# Antibody recognition of a proline-containing loop on a YcfA family protein

The site on this YcfA family protein posed a problem of mixed chemistry. A loop with adjacent prolines offered nonpolar surface but few hydrogen-bond donors, while charged side chains lay on and around it. An antibody Fv had to cover the nonpolar atoms without burying those charges unpaired.

Variants were ranked in series, each built on and compared with the running best. All structures and changes in binding were computed, not measured.

Target: MDKLPVVSGREVVRRLEKVGFVFVRRKGSHMILRREVPPKMTLSVPDHKELKRRTLKSILRQVNLPVEEFERLK

Starting Fv: VH: QITLKESGPTLVKPTQTLTLTCTFSGFSLSTSGIVVSWIRQPPGKALEWLALIQSDDNKYNNPSLKSRLTVTKDTSKNQVVLTMTNMDPVDTATYYCARSNFKGVFDYWGQGTLVTVSS VL: DIQMTQSPSSLSTSVGDRVTITCRASQGIKKFLAWYQQKPGKAPKLLIYEKSKLQSGVASRFSGSGSGTDFTFTISSLQPEDVATYFCQQYHSDNFTFGQGTKLEIK

Here is the predicted structure of the unmutated complex.
């Protein structure tokens, strides 16, 4: 069973900041994050009150973060 | 099962260029957020991180060695290659390749290969 | 660069004893600290990450604590197989750095 939570874009940002991402700027309806330490990457998160399941899944895949580990960042 | 293995020469002369290959299995560098690093350990001394390459081809080198290091990858062969120029006896060390997980820690290491630099 | 200073550099103690090793970072590293065990002739083995989280398959006698710049690694009851050198490592900055190690021996 897929345990994908229902979360806002801002909650995603808050959790990712705990694993080394920093908020850089807004670009339109998106929040731009950058991980400044390896693995370094830039990530775009929609500033929606509820992210679509597919969008959250794509973000977690991009950061290589298992759902279980993402939930531990509550 | 994740494994990594270092290969290359075990003896080089001063001023020569060292080329080491890390061959790995159980993961792919095409997967976002995967990092492979090179780390060395002189006999009886601390570990020193050398360089890394990410799945997006971005590369980062230890600033103290930056001009001497080149790291490349061949994703289809599951290989990462380290090239280190102008070798000196102080570079004698065991050289490891290691994978970083999404948290940035080295969770899988190769067995290491001792490289001796002597005239 | 963030320098990692370990103490002691070596330690000799008895089976069953509590072992404590400290690691100090030259600047704040938040929770981004790992501890490794290295036996002679072998690659390091990850024991602890995020300062206090136990890696899968690692014995529960190993633990870590600390915050900011000061970190502690503990073996609650030393076993013969724990003879090794132990290293801390910061992964807060993009130039990963390691402590110089603590060589642990049994009397």

Numbering is sequential along each chain and follows no antibody scheme. Antibody residues are marked heavy or light.

In the starting model, heavy Leu52 and light Phe96 lay against target Pro38, and heavy Val35 and Gln54 against target Pro39. Heavy Gln54, heavy Tyr60 and light Asp94 met target Lys40. On the flanks, heavy Ser32 and light Lys31 hydrogen-bonded to the backbones of target Gln62 and Lys18, respectively.

## CDR-H3, CDR-L3 and their neighbours

Heavy F102H with heavy G104E, both in CDR-H3, ranked far lower than the start. Heavy Phe102 had rested on target Asn64 and Leu65, and heavy Gly104 had grazed target Arg35, Pro38 and Pro39. The design could not be placed reliably. A carboxylate may have crowded the prolines, but neither substitution was tested alone.

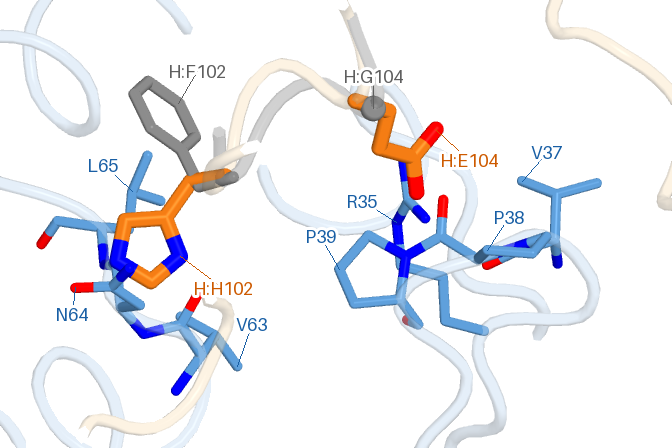
Heavy F102H and G104E, laid onto the earlier pose near target Arg35, Pro38, Pro39, Asn64 and Leu65, with old side chains gray, new ones orange and target residues blue. The close-ups each come from a single predicted structure, whose polar contacts are dashed; the discussion ignores those that don't recur across predictions.

Light D94E, in CDR-L3, was predicted to be harmless. The longer acid kept the salt bridge to target Lys40 but gave up packing against target Pro38 and Lys40. It offered no advantage and was not retained.

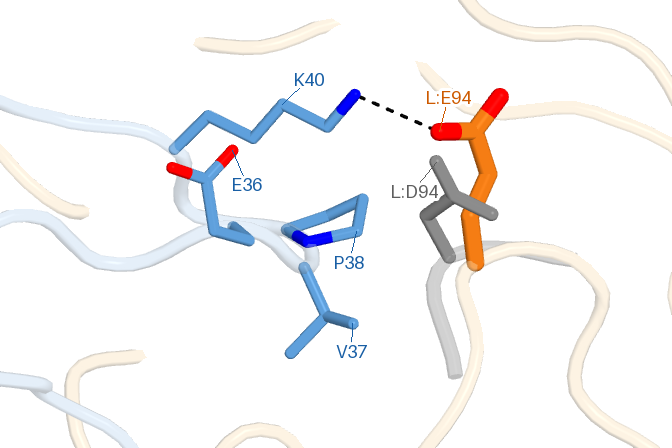
Light D94E beside target Glu36, Val37, Pro38 and Lys40.

Heavy Y60M with heavy F102Q scored about level with the start. In CDR-H2, heavy Met60 lay against target Pro38 and Pro39, whereas the tyrosine had met target Lys40. Heavy Gln102 lost the ring's packing and only brushed target Val19, Arg35 and Val37. Because the pose had changed, the tie did not show that the aromatic rings were dispensable in the original arrangement. Both were kept.

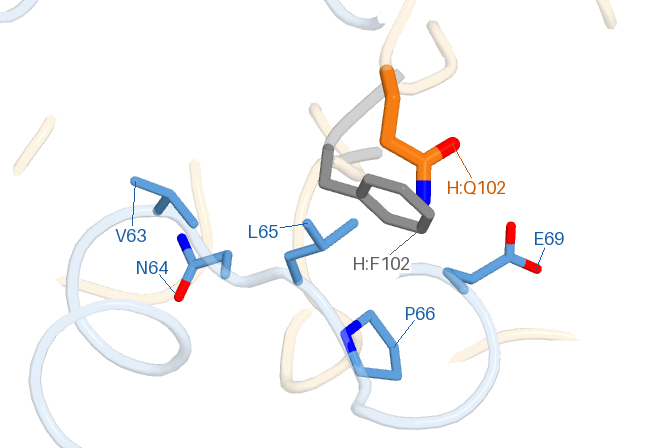
Heavy F102Q with target Asn64, Leu65, Pro66 and Glu69.

Combining heavy K103D with light F96W gave a much poorer predicted binder. Heavy Lys103 had formed a salt bridge with target Glu69, and light Phe96 had covered target Pro38. No dependable pose emerged. Repulsion between acids and crowding by the larger indole were both plausible causes.

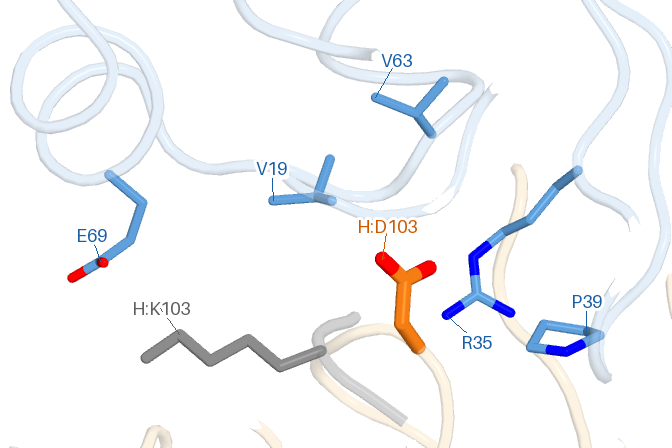
Heavy K103D with target Arg35 and Glu69.

## The heavy-chain loops around the prolines

Heavy G33K, in CDR-H1, scored below the start. The glycine had lightly touched target Pro39, Met41, Gln62 and Asn64, while the lysine design's placement was uncertain. This gap probably had little room for a long, charged side chain.

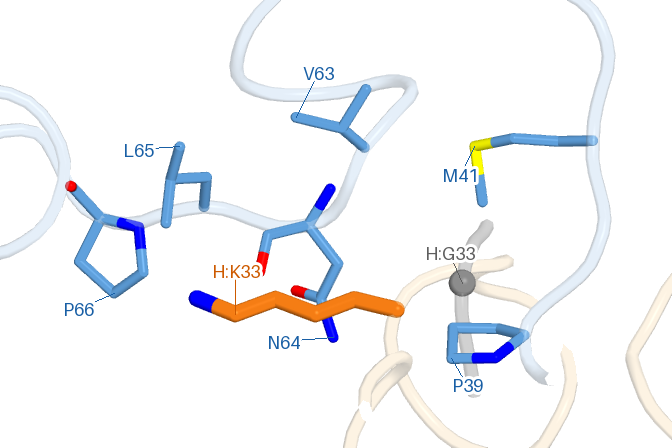
Heavy G33K, laid onto the earlier pose near target Pro39, Met41 and Asn64.

The CDR-H3 pair heavy N101V and F102L ranked lower than the start. Heavy Asn101 had only skimmed target Pro39, and the new contacts could not be assigned with confidence. Leucine may have fitted target Asn64 and Leu65 less well than the ring, or the branched valine may have altered the loop's shape.

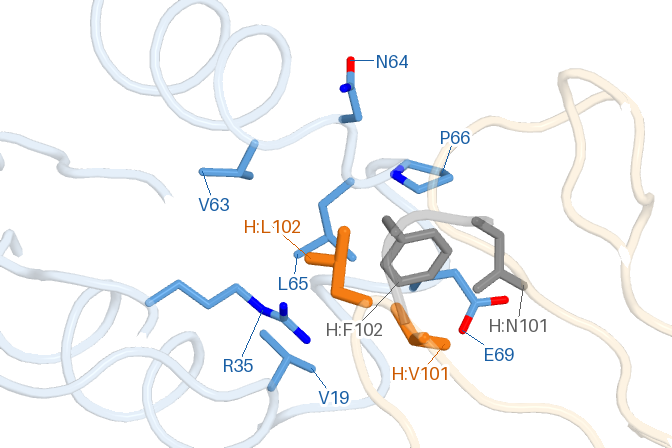
Heavy N101V and F102L with target Asn64, Leu65 and Pro66.

Heavy Q54E, in CDR-H2, was predicted to be very harmful. Glutamine had packed against target Pro39 and Lys40 and hydrogen-bonded to the latter's backbone; glutamate yielded no trustworthy pose. The two are similar in size, so the likely costs were a lost hydrogen-bond donor and a partly buried charge. A nearby lysine did not guarantee that an acid would fit.

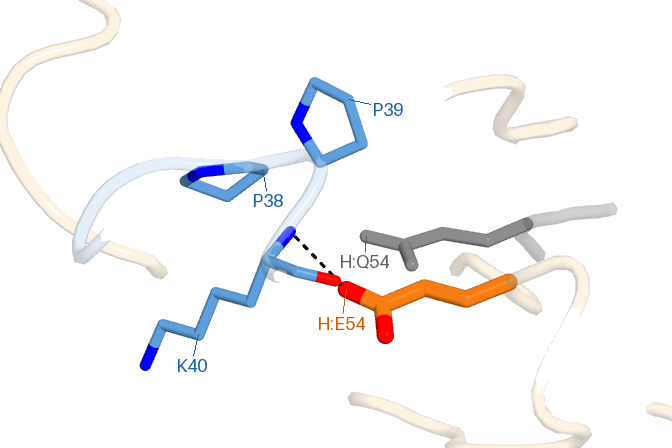
Heavy Q54E with target Pro38, Pro39 and Lys40.

Heavy I34V with heavy K103R ranked higher than the start and became the running best. In CDR-H1, heavy Val34 grazed target Asn64 as isoleucine had. Heavy Arg103 preserved the salt bridge to target Glu69 and added a hydrogen bond from its own backbone to target Arg35, while light Phe96 gained packing against target Val37. These contacts pointed toward the arginine, although its contribution was not isolated.

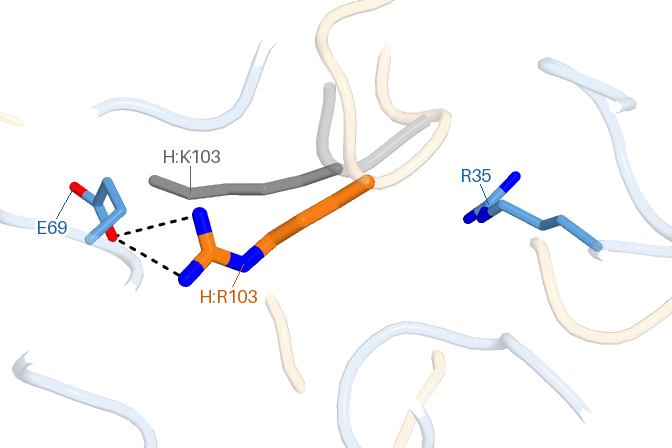
Heavy K103R with target Arg35 and Glu69.

Heavy S100I, in CDR-H3, scored above the running best and was carried forward. Serine had made no consistent contact, whereas isoleucine reached target Pro38. The gain probably came from covering more of the nonpolar proline ring with a hydrocarbon side chain.

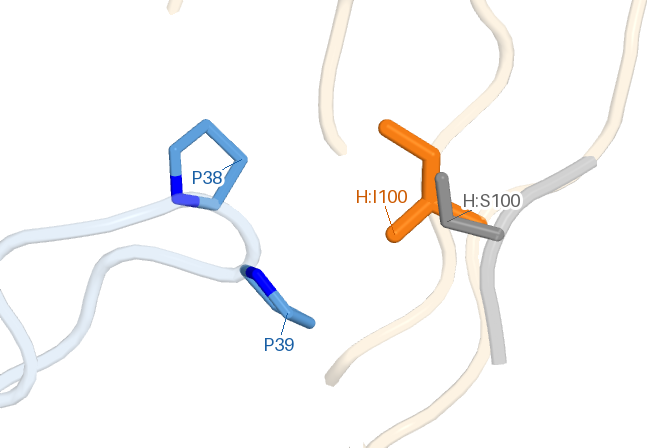
Heavy S100I beside target Pro38 and Pro39.

## The light-chain flank and target Lys40

Heavy Q54H together with light K31F ranked far below the running best. Histidine kept the glutamine's packing and its hydrogen bond to the target Lys40 backbone. In CDR-L1, phenylalanine could not replace the lysine's hydrogen bond to the target Lys18 backbone, and light Phe96 also lost its packing against target Val37. The light-chain substitution was thus the likelier cause, though a cost from histidine was not excluded.

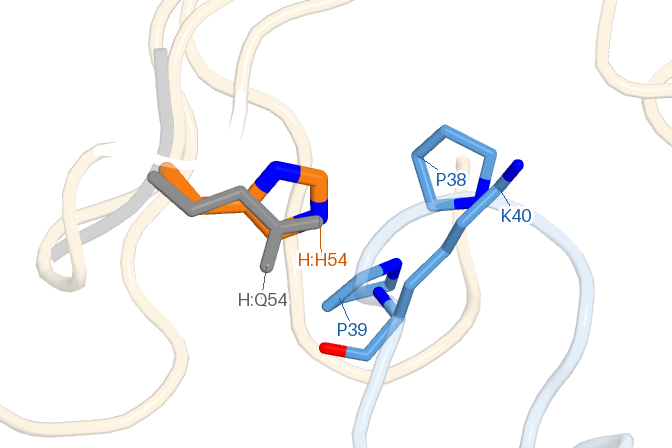
Heavy Q54H with target Pro38, Pro39 and Lys40.

Light F32W with light D94T made a better predicted binder, which became the running best. In CDR-L1, phenylalanine had scarcely reached target Gly20, but the broader tryptophan covered target Val19 and Gly20. Light Thr94 exchanged the salt bridge to target Lys40 for a hydrogen bond and packed against target Pro38 as well as Lys40. Either substitution, or both, could have helped by extending the buried surface.

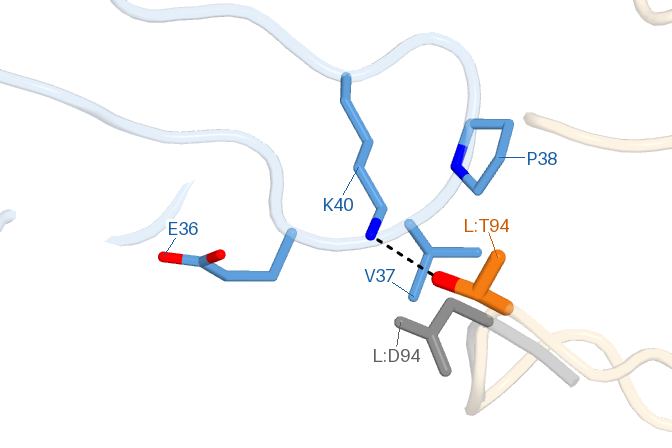
Light D94T beside target Glu36, Val37, Pro38 and Lys40.

## The CDR-H1 and CDR-L3 edges

Heavy V34Q with light H92V left the ranking essentially unchanged and was not carried forward. Before and after, the heavy position only brushed target Asn64 and the light position target Val37. Such marginal contact probably explained the tolerance.

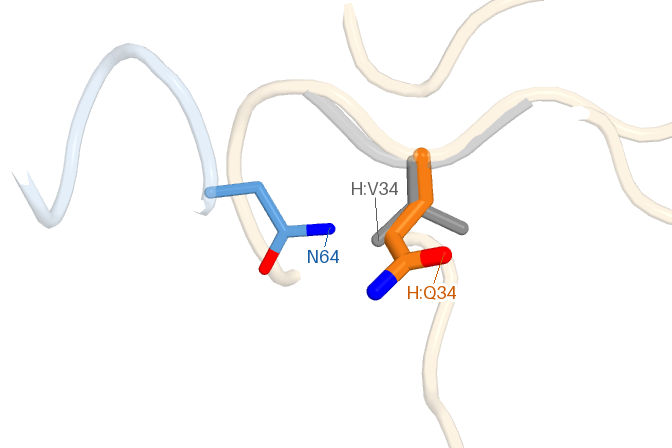
Heavy V34Q near target Asn64.

Heavy G33R with light S93T scored far below the running best. Arginine packed against target Met41, but heavy Ser32 lost its hydrogen bond and packing with target Gln62. Light Thr93 grazed target Val37 as serine had. Read alongside heavy G33K, this suggested that a long, basic side chain in place of the glycine disturbed the seating of CDR-H1.

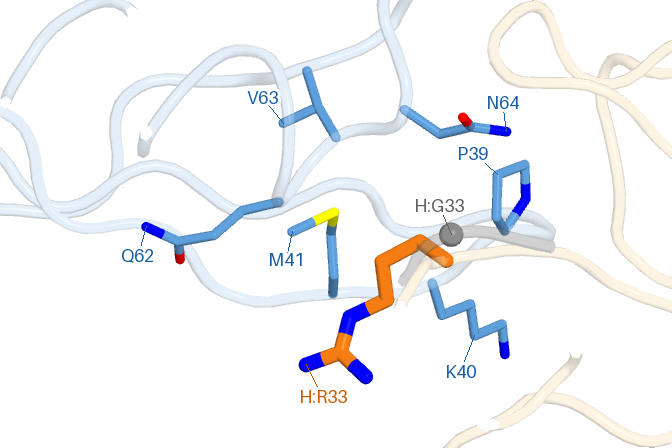
Heavy G33R with target Pro39, Met41, Gln62 and Asn64.

Light S93M was predicted to be harmful. Where serine had skimmed target Val37, methionine packed against target Glu36 and formed a hydrogen bond with it, backbone to backbone. Light Lys30 gained packing and a salt bridge with the same glutamate, and heavy Phe102 replaced heavy Arg103 as the backbone partner of target Arg35. However, heavy Leu52 and light Thr94 lost their packing on target Pro38. The peripheral gains apparently did not repay that central loss.

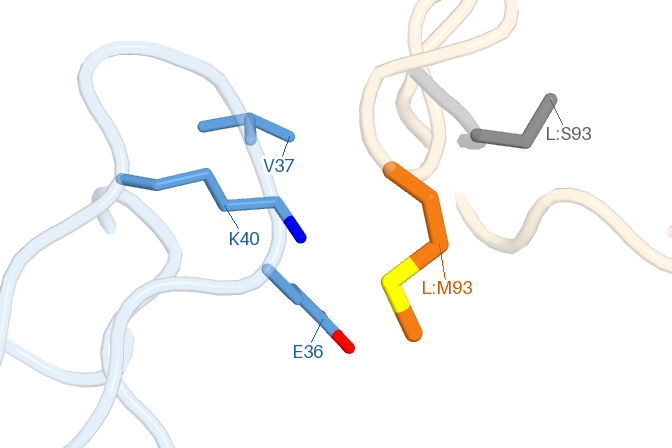
Light S93M with target Glu36, Val37 and Lys40.

## CDR-H2 at target Pro38

Heavy L52T ranked far lower than the running best. Leucine had rested on target Pro38, but the shorter, polar threonine made no lasting contact. Heavy Ile100 also lost its packing on that proline, as did heavy Gln54 and Tyr60 on target Lys40. New contacts from heavy Phe102, light Lys30 and light Trp32 to target Arg35, Glu36 and Val37, respectively, did not compensate. The leucine seemed to position the target loop for its other partners.

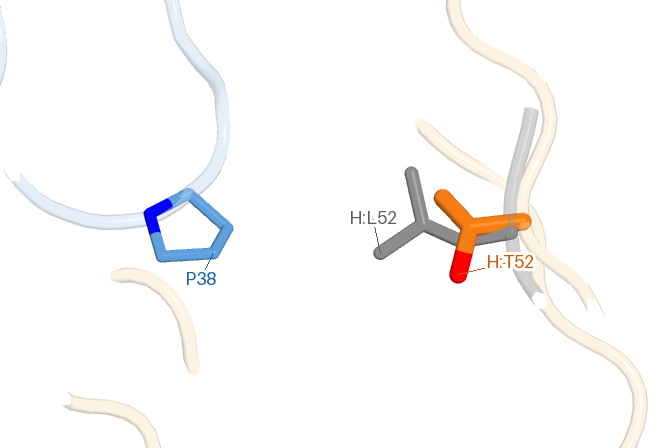
Heavy L52T beside target Pro38.

## The interface as a whole

The best design overall carried heavy I34V, S100I and K103R with light F32W and D94T. It ranked far higher than the start, and its interface was predicted with confidence.

Final Fv: VH: QITLKESGPTLVKPTQTLTLTCTFSGFSLSTSGVVVSWIRQPPGKALEWLALIQSDDNKYNNPSLKSRLTVTKDTSKNQVVLTMTNMDPVDTATYYCARINFRGVFDYWGQGTLVTVSS VL: DIQMTQSPSSLSTSVGDRVTITCRASQGIKKWLAWYQQKPGKAPKLLIYEKSKLQSGVASRFSGSGSGTDFTFTISSLQPEDVATYFCQQYHSTNFTFGQGTKLEIK

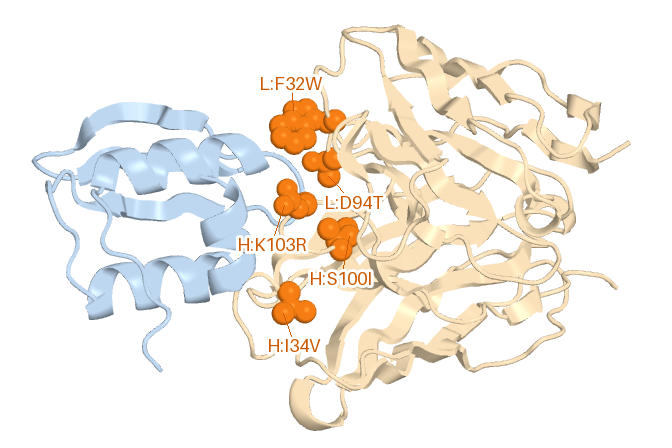
The final complex, with the target pale blue, the antibody pale orange and side chains that differ from the start as orange spheres.

The predictions favored a nonpolar enclosure for target Val37, Pro38 and Pro39, built from aliphatic heavy Val35, Leu52 and Ile100 and aromatic light Phe96. Around target Lys40, they favored a neutral hydrogen-bond donor at heavy position 54, supported by heavy Tyr60 and light Thr94; a salt bridge there was not required.

On the flanks, the preferred design had a basic side chain at heavy position 103 facing target Glu69, heavy Phe102 against target Leu65 and Pro66, and a broad aromatic at light position 32 over target Val19 and Gly20. Heavy Ser32 and light Lys31 supplied hydrogen bonds to the target backbone. These preferences were less certain, as they rested on paired substitutions or contacts alone.

The predictions most clearly disfavored a long, basic replacement for heavy Gly33, an acid at heavy position 54, a small polar residue at heavy position 52, and any edge contact gained at the expense of packing on target Pro38.